# Reading a Nanobody Interface on Regulatory Protein Zeste

The target is regulatory protein zeste from the aphid *Macrosiphum euphorbiae*, and the binder is a nanobody.

Target sequence: MSCEKRKKSQSVTNDQKTAMVDFLNNHSDLLKGKHSATFTKHIAAKQWQELTDLLNSIPGPIKYWKAWRRVRTNKLKFILKRIFMIDEIGNDDI

Starting binder sequence: EVQLQASGGGLVQPGGSLRLSCAASGIISSIASMSWYRQAPGKQREVVATISNDGTTNYQDSVEGRFTISRDMAKNTVYLQMNSLKPEDTAVYFCNARGSRPPYKLYWGQGTQVTVSS

Modelled complex:
């Protein structure tokens, strides 16, 4: 063994978490996860791409958009519910 | 507002090298980091390398050890030195800058094509 493992899973950084919360504050329809006439599946996908590009530009782990969506759901759910005073976070299947 | 001008793309054989340049202008003090992204046909755009104002760099796993991001602070220009190029590196490469304060705006340059083919 002695071969140092140079590739290891990094934890999401506080800067990445802060950027996600800030982005969602300005894109609240992603929080709800509910599509409508004005918030379509295609608009949601574009906003996830924009958020993913933003988060990957910040030092920390680089993740695919679905993995960032899981971070929202798994790591930030209760913080986001408290900050935005909502009852539930959407679980969209884009 | 920030404007980005990318250049340096081209056609190269596998194993070859290219150097991309991205010059930034406008309100440079508002930028926290500059990055290179790439988009291959039919694929999602992905980050390749990032350099922060403090000089910290970050690389996608598939390019680490082959690509080097660097910055000339006097010219407000970021470079991507791409060595040991592979066909899978073929993509349109985009220069990007990230703002330093909420809402953390991203600024994009126009793409420059990199093609790695024999």

Every structure and every effect on binding here is computed, not measured: each verdict reflects how a structure prediction model scored the interface.

## CDR1 and its neighbors across from Ser57

### Trial 1

Problem: The starting design is the baseline. Categorise S33T + T50V by predicted effect: affinity-enhancing, affinity-reducing, or affinity-neutral. Ser33, in CDR1, lightly touches the target's Ser57; Thr50, in CDR2, brushes the target's Asn56 and Ser57.

Solution: Affinity-reducing, by a plain margin in the prediction, so the baseline stays. The model finds no trustworthy placement for the variant, so there are no new contacts to read. Both old contacts were slight, and they don't explain the loss.

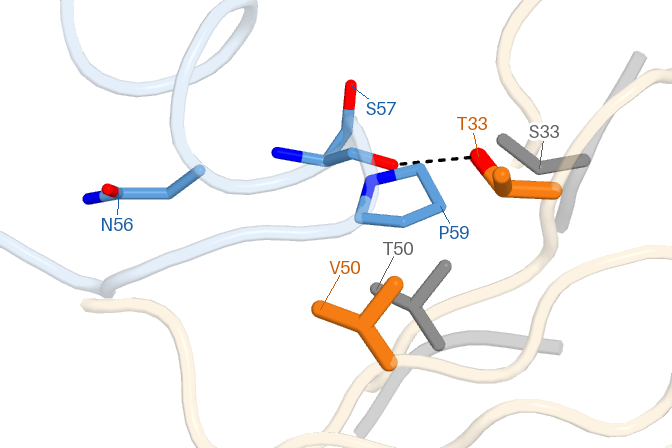
Close-up of S33T + T50V near the target's Asn56, Ser57 and Pro59, with old side chains gray, new ones orange and target residues blue. These views use one predicted model apiece and draw its polar contacts as dashes; the text follows the consensus of the predictions, so the two can differ.

### Trial 2

Problem: My supervisor asked me to check this, so I would be grateful for your help: is the S35T + T50K + Y104F version predicted to be a better binder than the baseline? Ser35 (CDR1) grazes the target's Ser57, and Thr50 grazes Asn56 and Ser57. Tyr104, in CDR3, packs against the target's Ala19, Asp22 and Leu54.

Solution: No, it's predicted to be a much poorer binder, and the baseline is kept. The modelled complex loses its definition. Lysine is far longer than threonine, so crowding at position 50 is one possible cause, but three replacements share the blame.

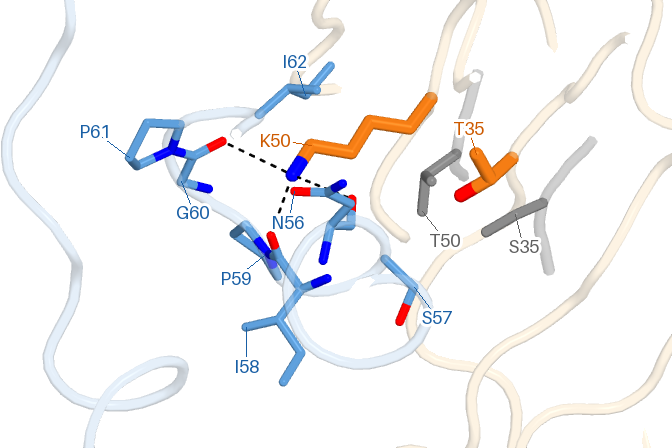
Close-up of S35T + T50K with the target's Asn56, Ser57, Ile58, Pro59, Gly60, Pro61 and Ile62.

### Trial 3

Problem: Explain what S35V + P102S is expected to do to the binding of the binder. Ser35 grazes the target's Ser57, while Pro102, in CDR3, lightly meets the target's Asp22.

Solution: It impairs predicted binding severely, and the baseline is unchanged. The model can't say with confidence where this variant sits. Valine is bulkier than serine, which may not suit the space facing Ser57, though P102S could contribute too.

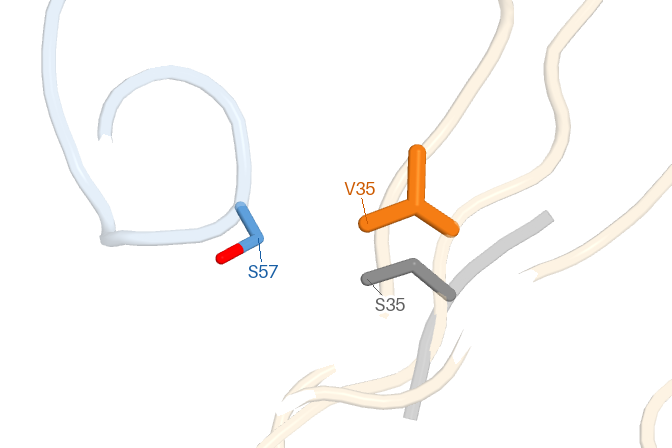
Close-up of S35V beside the target's Ser57.

### Trial 4

Problem: Could you possibly give me your verdict on S35P + P102F: a predicted help, a hindrance, or neither for binding the target? The same two residues change again, from the same light contacts with the target's Ser57 and Asp22.

Solution: A hindrance, and a large one by prediction; the baseline stands. Again no reliable arrangement emerges. Proline stiffens the backbone, so it may disturb CDR1, but the large phenylalanine arrives with it and the two can't be separated.

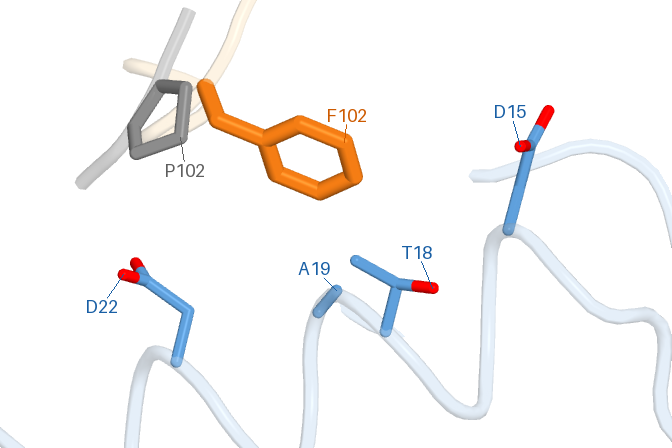
Close-up of P102F with the target's Asp15, Thr18, Ala19 and Asp22.

### Trial 5

Problem: Is predicted binding to the target diminished in the S33G + P103K variant? Ser33 lightly touches the target's Ser57, and Pro103, in CDR3, lightly touches Asn26 on a target helix.

Solution: No; it is enhanced, plainly, in the prediction. This variant becomes the baseline. Neither new residue holds a lasting contact itself. Instead, the binder's Thr56 now packs on the target's Pro59, and its Arg101 packs on Thr18 and forms a salt bridge with Asp22. That pairing of opposite charges probably helps, though which replacement brings it about is unclear.

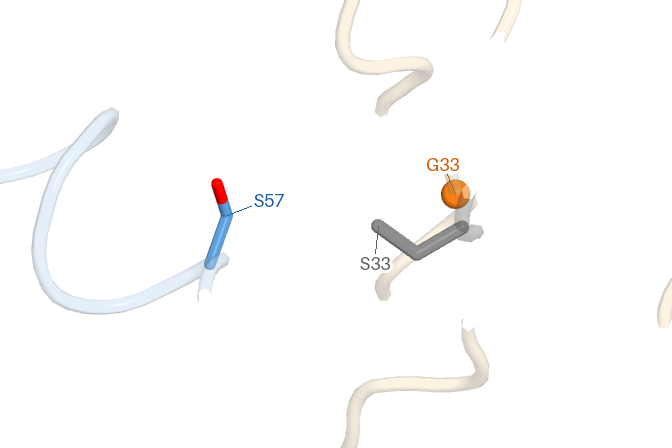
Close-up of S33G near the target's Ser57.

## CDR2 and CDR3 around Leu54 and Ser57

### Trial 6

Problem: Categorise T56R + Y104F + L106I by predicted effect: affinity-enhancing, affinity-reducing, or affinity-neutral. Thr56 (CDR2) packs on the target's Pro59. Tyr104 packs on Ala19, Asp22 and Leu54 and hydrogen-bonds to Asp22. Leu106 (CDR3) packs on the target's Asp53 and Leu54.

Solution: Affinity-reducing, with a large predicted drop; the baseline remains. The variant has no dependable modelled pose. Phenylalanine lacks tyrosine's hydroxyl, so losing a polar link to Asp22 may matter, but the trial doesn't isolate it.

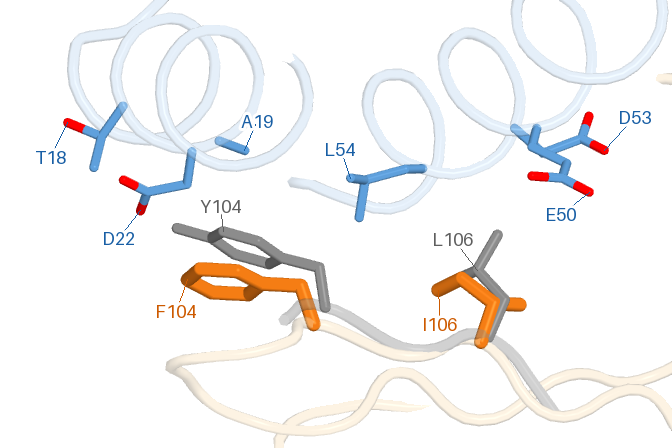
Close-up of Y104F + L106I, laid onto the earlier design's pose, with the target's Thr18, Ala19, Asp22, Glu50, Asp53 and Leu54.

### Trial 7

Problem: My supervisor has another one to check: is the Y59F + R98N version predicted to be a better binder than the baseline? Tyr59 (CDR2) only skims the target's Ile62. Arg98 (CDR3) packs on Leu54, Ser57 and Ile58 and hydrogen-bonds to both the side chain and the backbone of the target's Ser57.

Solution: No, it's a far poorer binder by prediction, and the baseline holds. The model loses its grip on the binding mode. Asparagine is polar but much shorter than arginine, so it probably can't replace that reach; Y59F may also play a part.

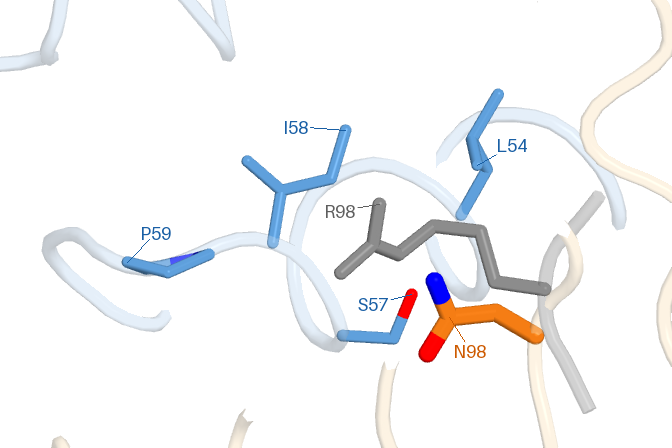
Close-up of R98N with the target's Leu54, Ser57, Ile58 and Pro59.

### Trial 8

Problem: Explain what T50D + R98F + L106V is expected to do to binding. In this baseline Thr50 packs on the target's Ser57, Arg98 packs on and hydrogen-bonds around Ser57, and Leu106 packs on the target's Asp53 and Leu54.

Solution: It greatly impairs predicted binding, so the baseline carries on. No firm pose results. Phenylalanine's side chain can't form arginine's hydrogen bonds to Ser57, a likely cost, but two other contact residues change as well.

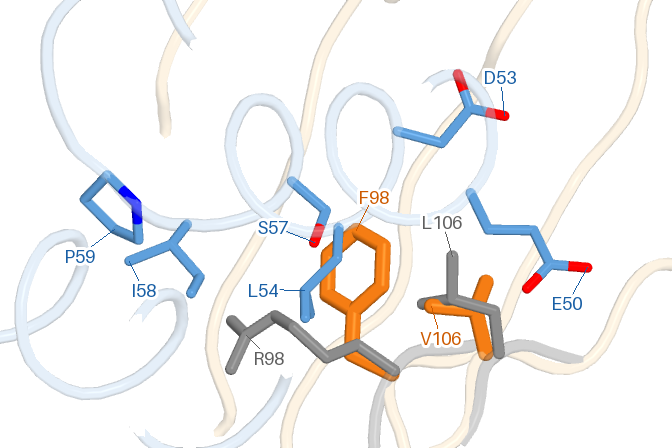
Close-up of R98F + L106V, laid onto the earlier design's pose, with the target's Glu50, Asp53, Leu54, Ser57, Ile58 and Pro59.

## The Asp22 and Ser57 contacts

### Trial 9

Problem: Could you give me your verdict on G33S + T56G + P102R: a predicted help, a hindrance, or neither? Gly33 has no steady target contact, Thr56 packs on the target's Pro59, and Pro102 brushes the target's Asp22 and Asn26.

Solution: A hindrance, and a large one by prediction; the baseline is retained. Ser33 does gain a hydrogen bond to the backbone of the target's Ser57, but Gly56 and Arg102 hold nothing steadily. The binder's Arg101 loses Thr18 and its salt bridge with Asp22, and Tyr104 loses its hydrogen bond to Asp22. Leaving that acidic residue without these partners probably outweighs the gain.

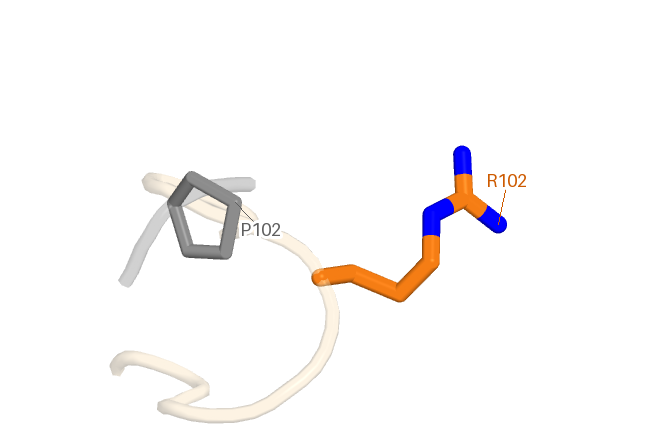
Close-up of P102R, with the old binder laid onto the new pose and no target residue near enough to be drawn.

### Trial 10

Problem: Is predicted binding diminished in the R98D + P102K variant? Arg98 packs on the target's Leu54, Ser57 and Ile58 and hydrogen-bonds to Ser57; Pro102 brushes Asp22 and Asn26.

Solution: Yes, strongly diminished in the prediction, and the baseline is untouched. The complex can't be placed with confidence. Aspartate is short and reverses arginine's charge, so it is a poor stand-in at position 98, though P102K is not cleared.

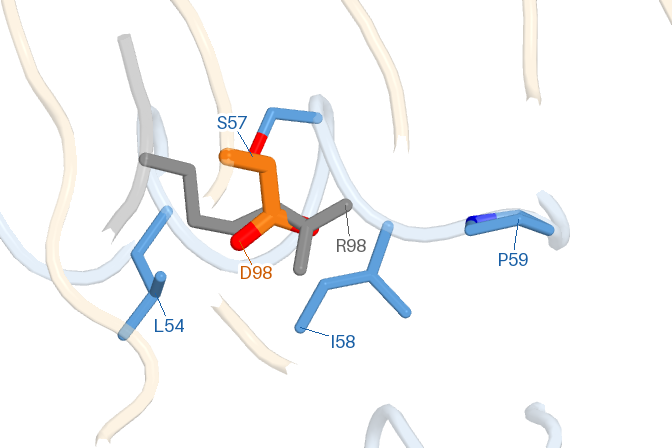
Close-up of R98D with the target's Leu54, Ser57, Ile58 and Pro59.

### Trial 11

Problem: Categorise T50S + R98F by predicted effect: affinity-enhancing, affinity-reducing, or affinity-neutral. Thr50 packs on the target's Ser57, the residue to which Arg98 also hydrogen-bonds.

Solution: Affinity-reducing, heavily so by prediction; the baseline survives. The modelled pose is unreliable. T50S is a mild change, so the loss of arginine's polar, charged group is the likelier cause, but that remains an inference.

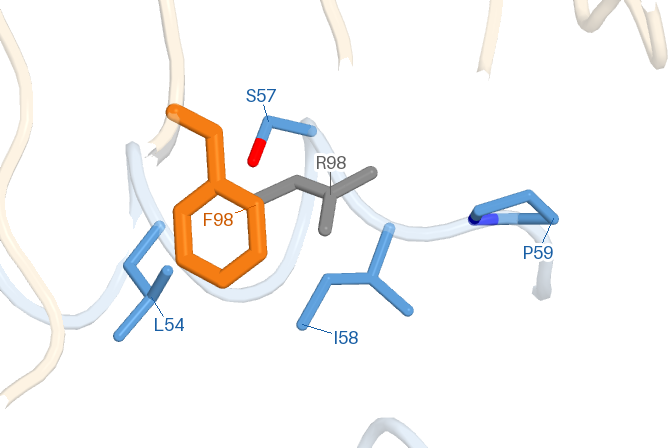
Close-up of R98F, laid onto the earlier design's pose, with the target's Leu54, Ser57, Ile58 and Pro59.

### Trial 12

Problem: A further check for my supervisor: is the S52W + R98D version predicted to be a better binder than the baseline? Ser52 (CDR2) barely reaches the target's Pro59; Arg98 keeps its packing and hydrogen bonds around Ser57.

Solution: No, it's predicted to be a much poorer one, and the baseline doesn't move. No convincing pose appears. Aspartate again gives up arginine's length and positive charge, while bulky tryptophan may add crowding of its own.

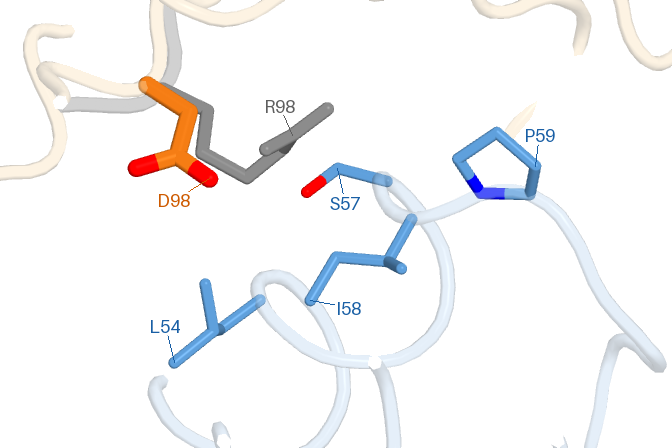
Close-up of R98D, laid onto the earlier design's pose, with the target's Leu54, Ser57, Ile58 and Pro59.

## CDR3 positions 103 and 105, and Asn58 at Gly60

### Trial 13

Problem: Explain what K103P + K105S is expected to do to binding. Both lysines are in CDR3, and neither has a steady target contact. The first replacement restores the starting design's proline.

Solution: It plainly enhances predicted binding, and this variant is the new baseline. Pro103 brushes the target's Asp22 and Asn26, Ser105 brushes Leu54, and the binder's Tyr37 gains a hydrogen bond to the backbone of Ser57. Yet Thr56 loses Pro59, and Arg101 loses Thr18 and Asp22. With gains and losses so mixed, the contacts don't fully explain the improvement.

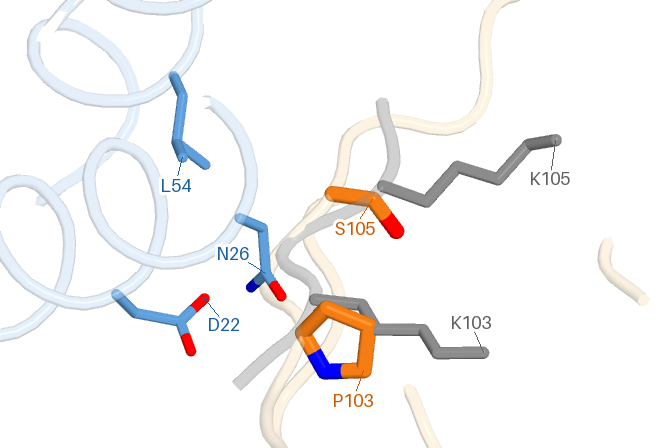
Close-up of K103P + K105S with the target's Asp22, Asn26 and Leu54.

### Trial 14

Problem: Could I have your verdict on N58H + S105Y: a predicted help, a hindrance, or neither? Asn58 (CDR2) hydrogen-bonds to the backbone of the target's Gly60, and Ser105 lightly touches Leu54.

Solution: A hindrance, plainly, by prediction; the baseline stays in place. His58 packs on the target's Pro59 but loses the Gly60 hydrogen bond, and Tyr105 finds no steady contact. The lost polar link is a plausible reason.

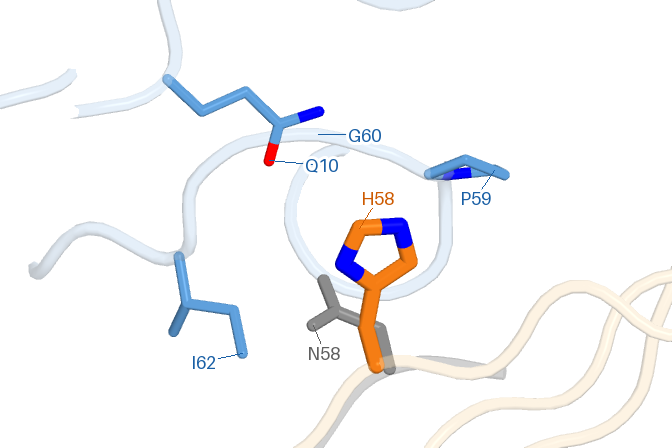
Close-up of N58H with the target's Gln10, Pro59, Gly60 and Ile62.

### Trial 15

Problem: Is predicted binding diminished in the N58D + S105T variant? The same two residues change, starting from the Gly60 hydrogen bond and the light Leu54 contact.

Solution: Yes, and by a large predicted margin, so the baseline persists. Asp58 merely brushes the target's Pro59 and Gly60, Thr105 holds nothing, and Tyr37 loses its hydrogen bond to the Ser57 backbone. Aspartate is similar in size to asparagine but negatively charged, which probably spoils the match at Gly60.

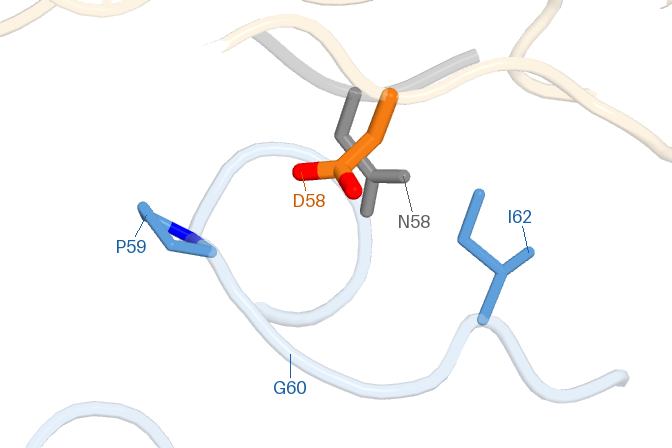
Close-up of N58D with the target's Pro59, Gly60 and Ile62.

## CDR3 from Asp22 to Ser57

### Trial 16

Problem: Categorise R98N + Y104E by predicted effect: affinity-enhancing, affinity-reducing, or affinity-neutral. Arg98 packs and hydrogen-bonds around the target's Ser57. Tyr104 packs on Ala19, Asp22 and Leu54, and its backbone hydrogen-bonds to Asp22.

Solution: Affinity-reducing, with a large predicted loss; the baseline is kept. The model offers no pose worth trusting. Glutamate would bring negative charge towards the target's negative Asp22, a likely clash, while R98N also removes a long, charged side chain.

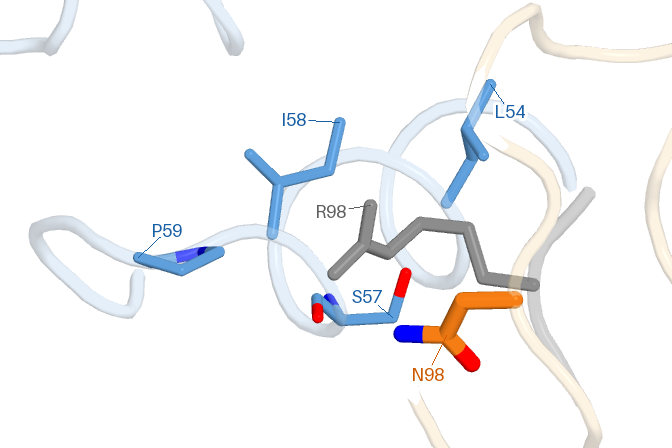
Close-up of R98N, laid onto the earlier design's pose, with the target's Leu54, Ser57, Ile58 and Pro59.

### Trial 17

Problem: One more for my supervisor: is the S35T + L106F version predicted to be a better binder than the baseline? Ser35 grazes the target's Ser57, and Leu106 packs on Asp53 and Leu54.

Solution: No, it's a much poorer binder by prediction, and the baseline goes on. Thr35 now packs on Ser57, Phe106 keeps leucine's contacts, and Thr50 gains a hydrogen bond to the Ser57 backbone. However, Tyr37 loses its own bond there, and Trp108 no longer packs on Asp53. Both new side chains are larger, so they may push the framework contacts away.

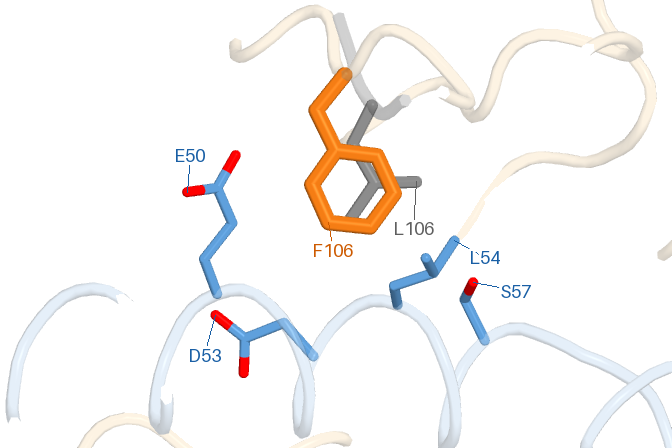
Close-up of L106F with the target's Glu50, Asp53, Leu54 and Ser57.

### Trial 18

Problem: Explain what Y59R + Y104D is expected to do to binding. Tyr59 skims the target's Ile62; Tyr104 packs on Ala19, Asp22 and Leu54, with a backbone hydrogen bond to Asp22.

Solution: It plainly impairs predicted binding, and the baseline is still the one to beat. Arg59 skims Ile62 as before, but Asp104 packs only on Leu54, and Tyr37 loses its Ser57 hydrogen bond. An acid near the target's Asp22 probably meets repulsion.

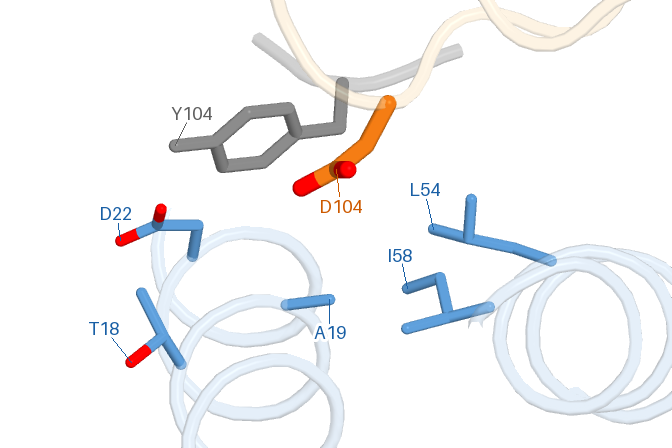
Close-up of Y104D with the target's Thr18, Ala19, Asp22, Leu54 and Ile58.

### Trial 19

Problem: Could you give me your verdict on S35G + P102R + Y104Q: a predicted help, a hindrance, or neither? Ser35 grazes the target's Ser57, Pro102 grazes Asp22, and Tyr104 has the contacts just described in the baseline.

Solution: A help, plainly, by prediction, and the variant becomes the baseline. Arg102 packs on the target's Thr18 and forms a salt bridge with Asp22. Gly35 has no steady contact, and Gln104 only brushes Ala19, Leu54 and Ile58. The new pairing of opposite charges probably makes up for the lost tyrosine contacts, though the three replacements are not separated.

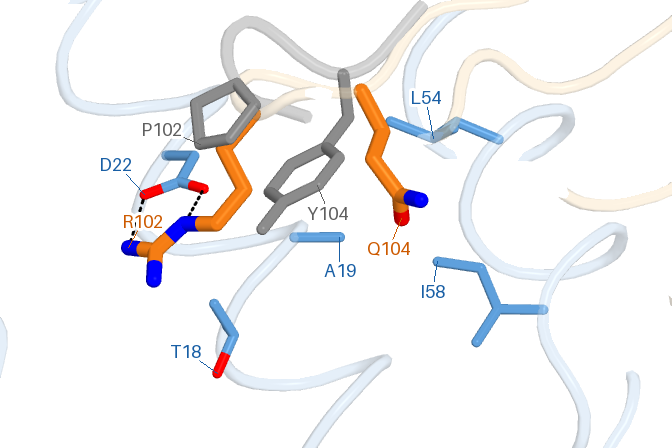
Close-up of P102R + Y104Q with the target's Thr18, Ala19, Asp22, Leu54 and Ile58.

## The final complex

The last baseline is the best design overall, predicted to be far better than the start. It differs by S33G, S35G, P102R, Y104Q and K105S.

Final binder sequence: EVQLQASGGGLVQPGGSLRLSCAASGIISSIAGMGWYRQAPGKQREVVATISNDGTTNYQDSVEGRFTISRDMAKNTVYLQMNSLKPEDTAVYFCNARGSRRPQSLYWGQGTQVTVSS

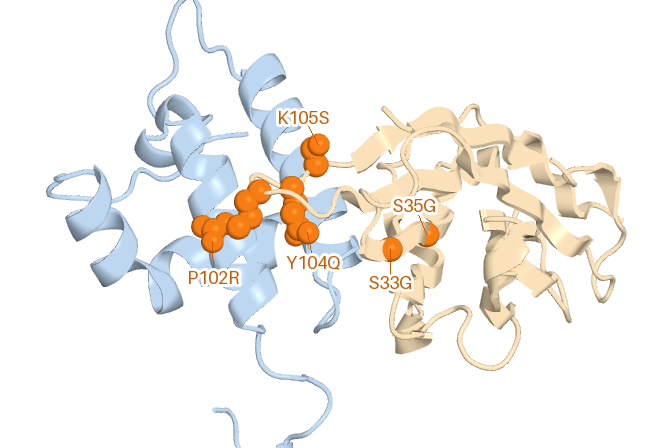
The whole final complex, with the target pale blue, the binder pale orange and the side chains that differ from the start shown as orange spheres.

## What this target wants from a binder

The predictions favor a long, positively charged arginine at position 98, packed on the target's Leu54, Ser57 and Ile58 and hydrogen-bonded to Ser57. Asparagine, phenylalanine and aspartate all fare far worse there, though always alongside other replacements. They also favor asparagine at 58, bonded to the Gly60 backbone; histidine and aspartate both lose that bond and rank lower.

Near the target's Asp22, a positive charge looks useful and an acid at 104 looks risky. Context matters, however: P102R accompanies a large loss in one trial and a gain in another, where it reaches Asp22. Leucine at 106 is the safe choice against Asp53 and Leu54, since isoleucine, valine and phenylalanine all appear only in losing combinations.

In CDR1, glycine at 33 and 35 appears in improved designs, while bulkier replacements there accompany losses, so small side chains seem the better bet. Finally, the framework's Tyr37, Arg45 and Trp108 meet Asp53, and Val47 packs on Asn56 and Ile62. None of these four was replaced, so keeping them is prudent rather than proven.